The target was cell division protein ZapA from Eubacteriales.

Target sequence: MIYFYIRYIILRKGGQSRRKGRVSVKNRVTVTIGGMEYHLLADDDPQYVKKTAELVDRKLREVHQGSANLSALTAAVMAALNIADDYYKAQAASDSLRSQIREYADEAASLRAELARLKRG

Starting minibinder sequence: SNNIMIISDPMEQALDLVENNGFNEETAMELLGRLGITDPEDAATVLEALIDVLDAMEDGAPLEEIREKAEAFERAVEEAQ

Predicted structure:
Amino acid sequence: MIYFYIRYIILRKGGQSRRKGRVSVKNRVTVTIGGMEYHLLADDDPQYVKKTAELVDRKLREVHQGSANLSALTAAVMAALNIADDYYKAQAASDSLRSQIREYADEAASLRAELARLKRG
Amino acid sequence: SNNIMIISDPMEQALDLVENNGFNEETAMELLGRLGITDPEDAATVLEALIDVLDAMEDGAPLEEIREKAEAFERAVEEAQ
């Protein structure tokens, strides 16, 4: 009974191309974080995904070096907070650089306008 | 952005079997056996949910859509066990 039902589902819904071999799948990556394996599906290439996992793993190790006997959940939250802190600091540095570029662009435009005035004179 | 999802153990088993061997009667029976699913109605629900995941992946659906379908598969497996 079950075999007939499965056959019906496969024939009616399973897709002929899938019966012959590999299914096209987004990037599947296995990573280790905090001594645990995770199977991931991602849009990004596997090397990038592994790099992000390595960052998380490093931050988690730093948390454990600084504090003994943390629960897995507490350690993960602390690691996430440290990553978020790094993110906001990088964002602020980026904003500061953009402001500086704007200032130089404005100064260049002002100097070009002054040169044009002097050349008419 | 949210471009990464964790694959559950049942979903990883399913994708591994299908990716290596294709989706057919043999791989479907192997998967159901590994998951301990024997009820025909439960088996149909699980396999139909798996097909929805595979369709979304082949169609290049956004990861959020694949996540929703993967969650439906996982619920079907939990209810079948």
């Amino acid at each position: 009974m079950i075999y007939f039902y499965i056959r019906y589902i496969i024939l009616r819904k399973g897709g002929q191309s899938r019966r012959k071999g590999r299914v096209s799948v987004k990037n599947r990556v296995t990573v280790t974080i905090g001594g645990m394996e995770y199977h991931l599906l991602a849009d990004d290439d596997p090397q990038y995904v592994k790099k992000t996992a390595e960052l998380v793993d490093r931050k988690l190790r730093e948390v454990h070096q600084g504090s003994a006997n943390l629960s897995a959940l507490t350690a993960a939250v602390m690691a996430a907070l440290n990553i978020a802190d790094d993110y906001y600091k990088a964002q602020a540095a980026s904003d500061s650089l953009r402001s500086q570029i704007r200032e130089y662009a404005d100064e260049a435009a002002s100097l070009r306008a002054e040169l044009a005035r002097l050349k008419r004179g | 952005s949210n471009n990464i999802m964790i694959i559950s153990d049942p979903m990883e088993q399913a994708l591994d079997l299908v990716e290596n061997n294709g989706f057919n009667e043999e791989t479907a029976m192997e998967l159901l056996g590994r998951l301990g699913i024997t009820d025909p109605e439960d088996a149909a629900t699980v396999l139909e949910a798996l097909i929805d995941v595979l369709d979304a992946m082949e169609d290049g659906a956004p990861l959020e859509e694949i996540r929703e379908k993967a969650e439906a598969f996982e619920r079907a497996v939990e209810e079948a066990q």

All structures and effects on binding described here were computed, so they are plausible estimates rather than measurements.

The first mutant combined E19F and E58D, and predicted affinity was essentially unchanged. In binder helix 1, F19 replaced a salt bridge to target R28 with packing against it and a backbone hydrogen bond to target G21. In helix 3, the shorter D58 switched its salt bridge from target R18 to R19. These exchanges may have balanced out, and the starting design remained the baseline.

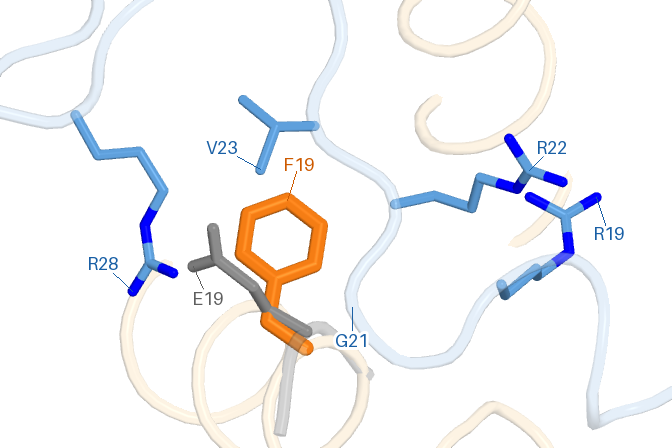
E19F near target G21 and R28, with the old side chain gray, the new one orange and target residues blue. Throughout, dashed lines are the polar contacts of just the one model drawn; only those that persist from model to model count as bonds in the text.

E12W, also in helix 1, ranked level with the baseline and was not kept. Glutamate had formed a salt bridge with target R28 and rested against target H39. Tryptophan lay against both, so its broad ring perhaps compensated for the lost charge pair.

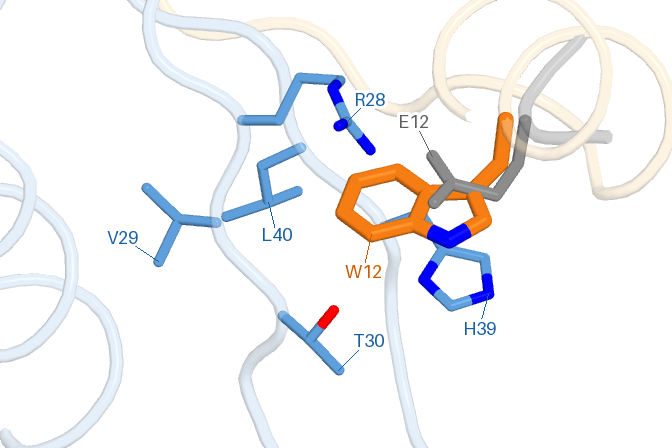
E12W with target R28 and H39.

L15E made a far poorer predicted binder. The helix 1 leucine had leaned on target R28, and the mutant could not be placed reliably on the target. Although glutamate can pair with arginine, this position probably needed a nonpolar side chain.

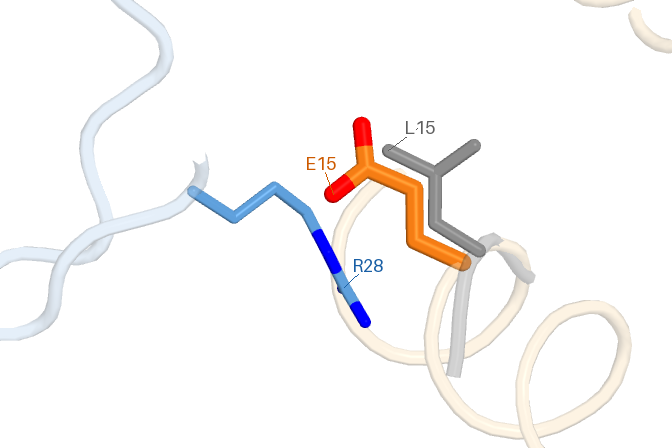
L15E laid onto the earlier design's pose, beside target R28.

With E12N, predicted affinity rose, and the mutant became the baseline. Asparagine stayed against target H39 and replaced the salt bridge to target R28 with a hydrogen bond. Binder D16 and E19 already paired with that arginine, so a neutral partner may have eased the crowding of negative charge. Tryptophan had also removed the charge without a gain, suggesting that small size or hydrogen bonding mattered too.

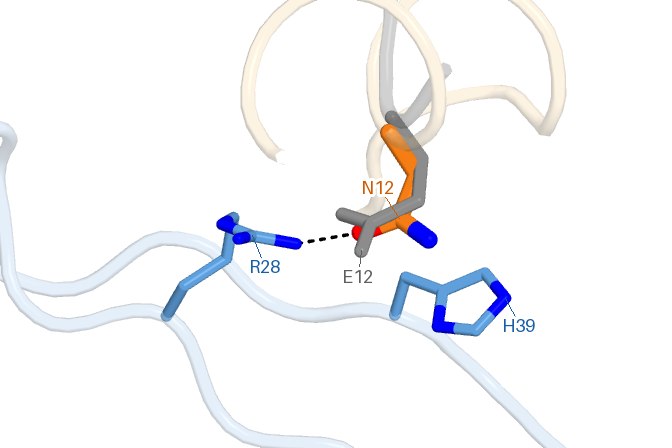
E12N with target R28 and H39.

Together, N3D, N12S and N20D were predicted to destabilize the complex. In the binder's N-terminal loop, D3 kept the backbone hydrogen bond to target D43 but brought a negative charge close to target D43 and D44. S12 lost the hydrogen bond to target R28, while position 20 only grazed target R22 before and after. Either the repulsion or the lost bond could have been responsible.

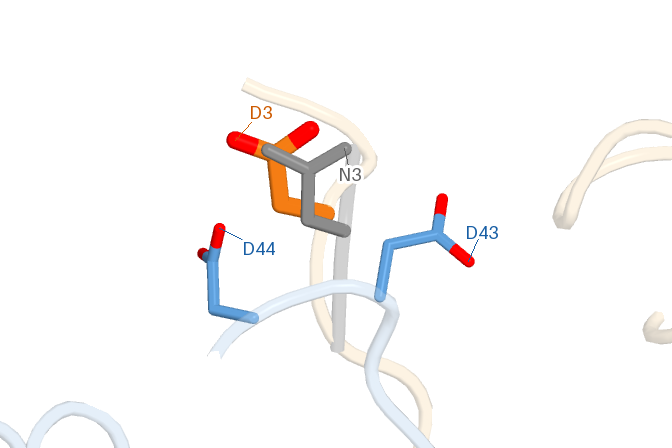
N3D beside target D43 and D44.

E26Q left predicted affinity where it was. Neither side chain made a lasting target contact from this helix 2 position, consistent with its charge mattering little in this baseline.

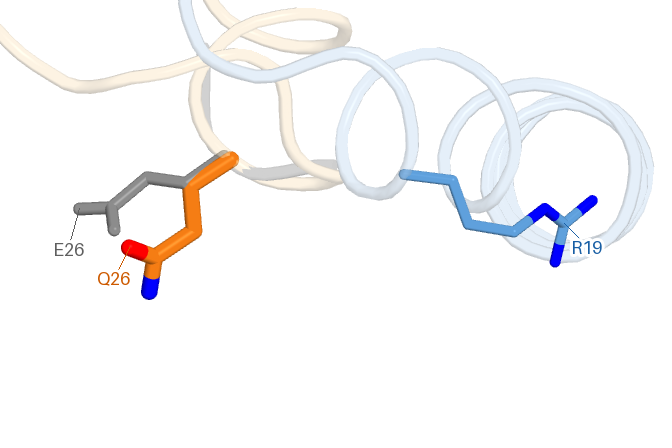
E26Q with target R19.

Pairing I6Q with N20Y ranked far lower and gave no dependable model of the complex. Binder I6, in the strand, had nestled against target Y38 and L40, whereas N20 had scarcely reached target R22. A polar amide on that hydrophobic surface was the likelier cause, although the tyrosine was not tested separately.

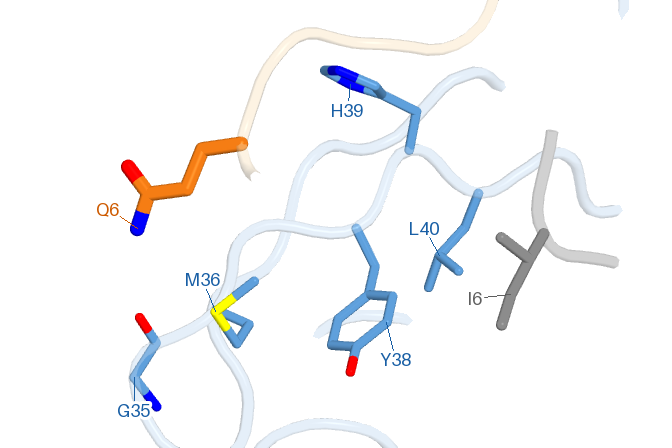
I6Q laid onto the earlier design's pose, near target Y38 and L40.

M5I with E25P gave a better predicted binder, and both were carried forward. I5 preserved methionine's backbone hydrogen bond and side-chain contact with target L41, and β-branched residues generally suit strands. At the start of helix 2, P25 gave up a hydrogen bond to target Y3 and a salt bridge to target R7, but stayed against both and reached target I10. Proline often fits a helix's first turn. Elsewhere, binder E26 took up a hydrogen bond to target Y3, and binder D52 paired with target K13. Neither substitution could be credited alone.

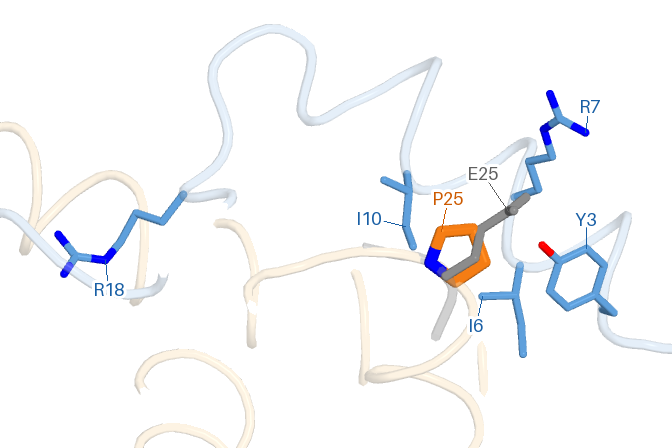
E25P with target Y3, R7 and I10.

N3F made no appreciable difference to predicted affinity and was set aside. The binder loop lost its backbone hydrogen bond to target D43, while the new ring settled against Y48 and T52 on a target helix, apparently an even trade.

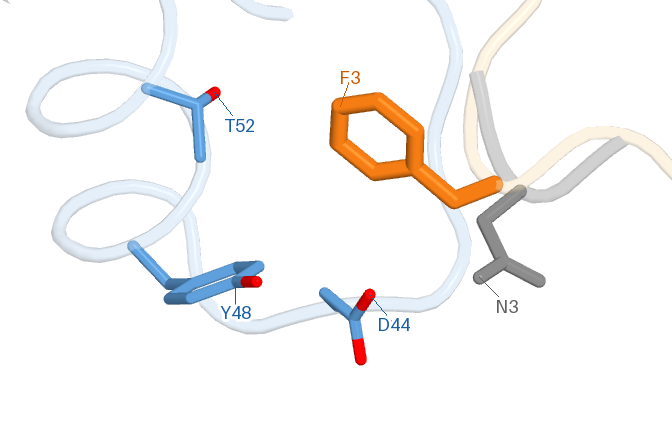
N3F with target D44, Y48 and T52.

The combination of N3F, I4A and I7L was predicted to stabilize the complex and became the baseline. F3 now touched target V49 as well as Y48 and T52, and the smaller A4 contacted target A42 instead of L40. In the strand, L7 kept its backbone hydrogen bond and packing with target H39 and added contacts with target R28 and L41. Binder E19 also engaged the target loop from G21 to V23. Since N3F alone had been neutral, the gain seemed to need at least one of its companions.

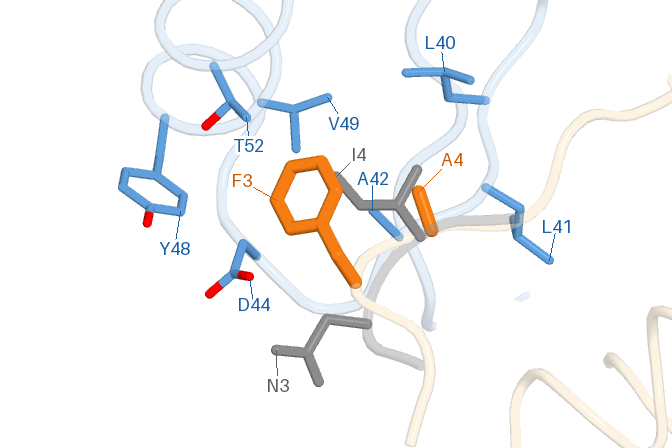
N3F and I4A with target L40, A42, Y48, V49 and T52.

N24D ranked alongside the baseline and was not adopted. In the loop before binder helix 2, both side chains only brushed target I10 and S17, leaving the new charge little to act on.

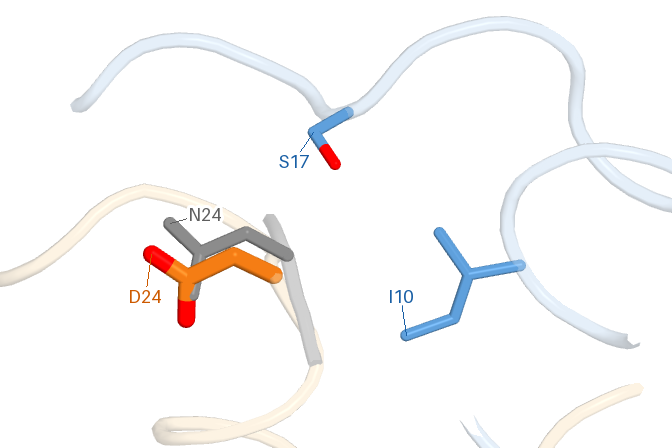
N24D near target I10 and S17.

When N24D was joined by M29E, predicted affinity again held steady. D24 remained peripheral. In helix 2, methionine had covered target Y3 and I6, while glutamate touched only Y3. A new salt bridge between binder E26 and target R7 may have offset the lost hydrophobic contact.

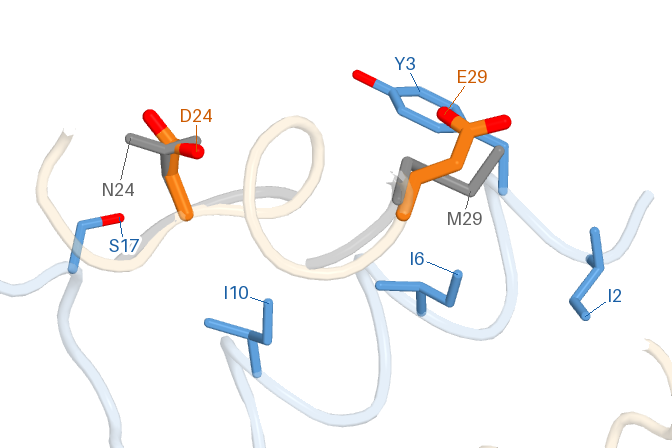
M29E and N24D with target Y3, I6, I10 and S17.

Predicted affinity fell with F3R. The ring's contacts with target Y48, V49 and T52 disappeared, and arginine merely skimmed target L41 through D44, forming no salt bridge with the aspartates. It thus offered neither phenylalanine's packing nor the backbone bond seen with asparagine, a likely reason for the decline.

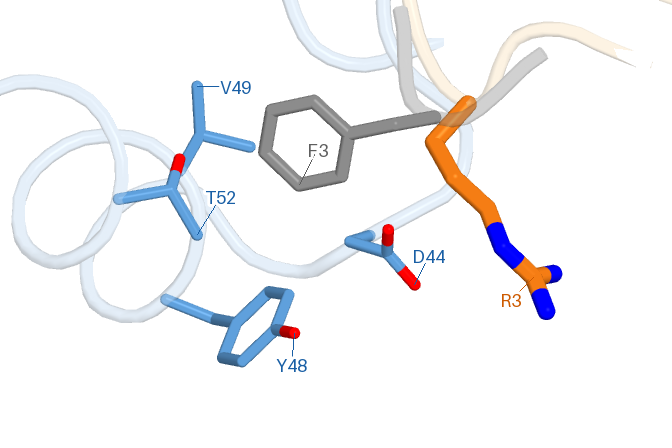
F3R with target D44, Y48, V49 and T52.

The mutant carrying L47F, E58F and L63M was a poorer predicted binder. In helix 3, F47 still met target I6, but F58 abandoned the salt bridge to target R18 and the contact with V23, touching target S24 instead. In helix 4, M63 retained leucine's contacts with target K26, L41 and A42 and added D43. The lost charge pair was a plausible cause, though it was not isolated.

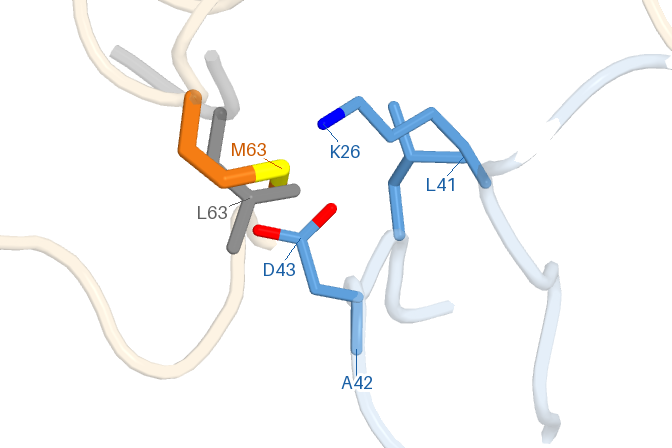
L63M with target K26, L41, A42 and D43.

N24D with A44L had no clear effect on predicted affinity. D24 again stayed at the margin. In helix 3, leucine lay against target Y5 and I9 just as alanine had, so the extra bulk was accommodated without finding new partners.

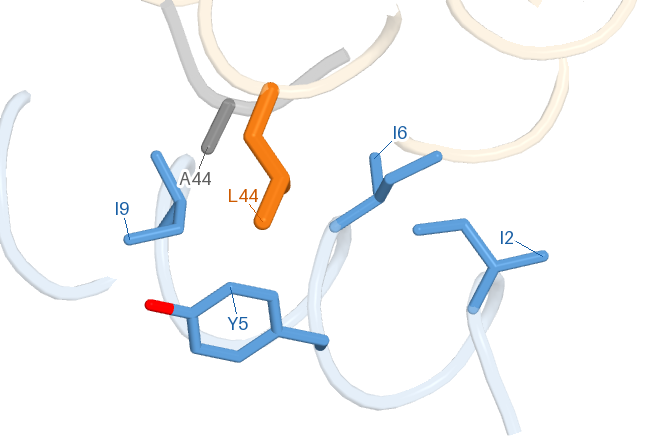
A44L with target Y5 and I9.

For I5T with E48V, predicted affinity was lower. T5 preserved the strand's backbone hydrogen bond to target L41 but lost the side-chain contact, suggesting that β-branching could not replace hydrophobic bulk. In helix 3, glutamate had rested against target K13, whereas valine hardly reached target I9. Either loss may have contributed, as may binder E19's loss of contact with target G21 and R22.

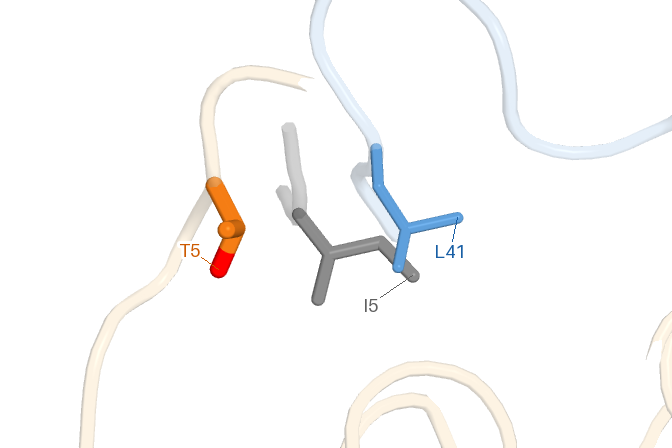
I5T beside target L41.

A28G with D52T ranked about the same as the baseline. Binder position 28, in helix 2, had only marginal contacts with either residue. In helix 3, threonine lost aspartate's salt bridge to target K13, but binder E48 formed one instead, which may have covered the loss.

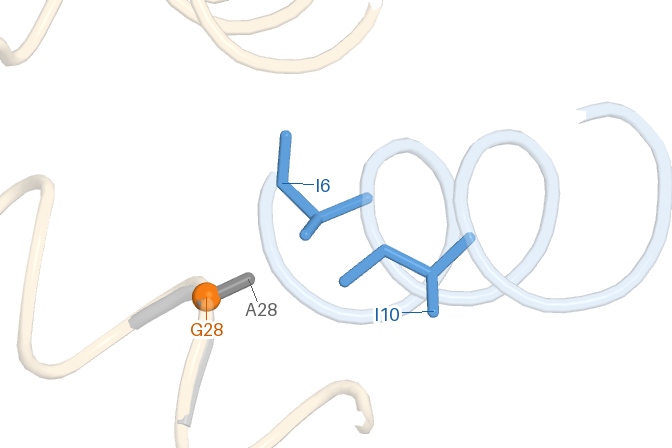
A28G near target I6 and I10.

L7T with L54V was predicted to destabilize the complex. T7 still touched target L41 and hydrogen-bonded to the backbone of target H39, but no longer lay against H39 or R28. In helix 3, V54 kept target V23 and lost R18. Binder N12 also lost its hydrogen bond to target R28. Both new side chains were shorter, and probably filled the interface less well.

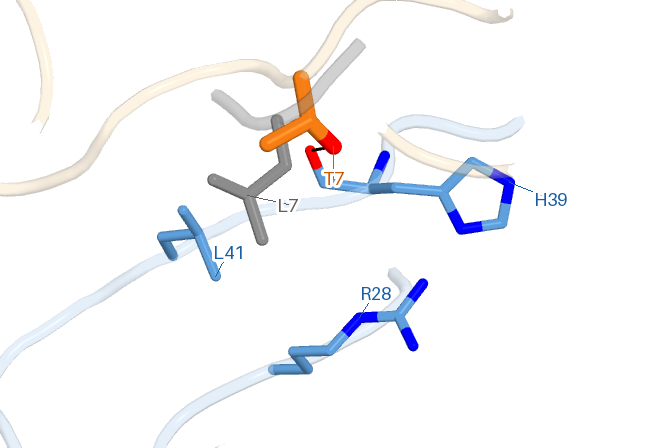
L7T with target R28, H39 and L41.

The best design overall therefore carried N3F, I4A, M5I, I7L, E12N and E25P. It ranked far higher than the starting design, and its interface was confidently predicted.

Final sequence: SNFAIILSDPMNQALDLVENNGFNPETAMELLGRLGITDPEDAATVLEALIDVLDAMEDGAPLEEIREKAEAFERAVEEAQ

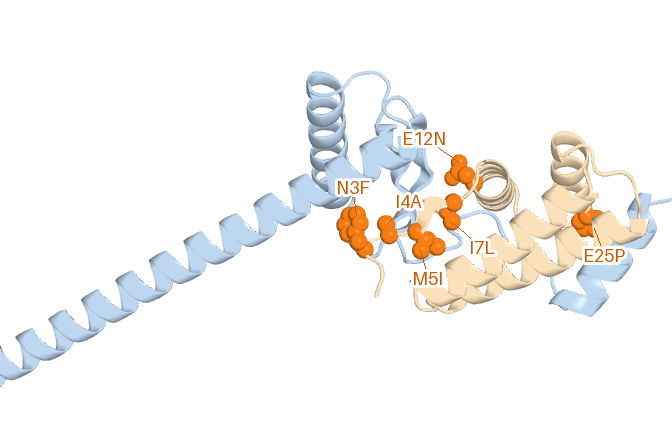
The final complex, with the target pale blue, the binder pale orange and side chains that differ from the start as orange spheres.

Overall, the predictions favored a binder strand paired through its backbone with target H39 and L41, carrying hydrophobic side chains at binder positions 5, 6 and 7. Around target R28, they favored leucine at binder position 15 and a small neutral amide at 12, beside the acidic D16. The best design also placed binder F3 against target Y48, V49 and T52 with a small residue at 4, and binder P25 against target Y3, R7 and I10, although these gains came only in combinations. It kept acidic partners for target K13 and R18, while binder positions 24, 28 and 44 tolerated the changes tried.

The clearest things to avoid were glutamate at binder position 15 and arginine at 3. Combined mutants also argued, less directly, against polar residues at 5 to 7, a negative charge near target D43 and D44, and shorter or uncharged replacements for binder L54 and E58, respectively, where they met target R18.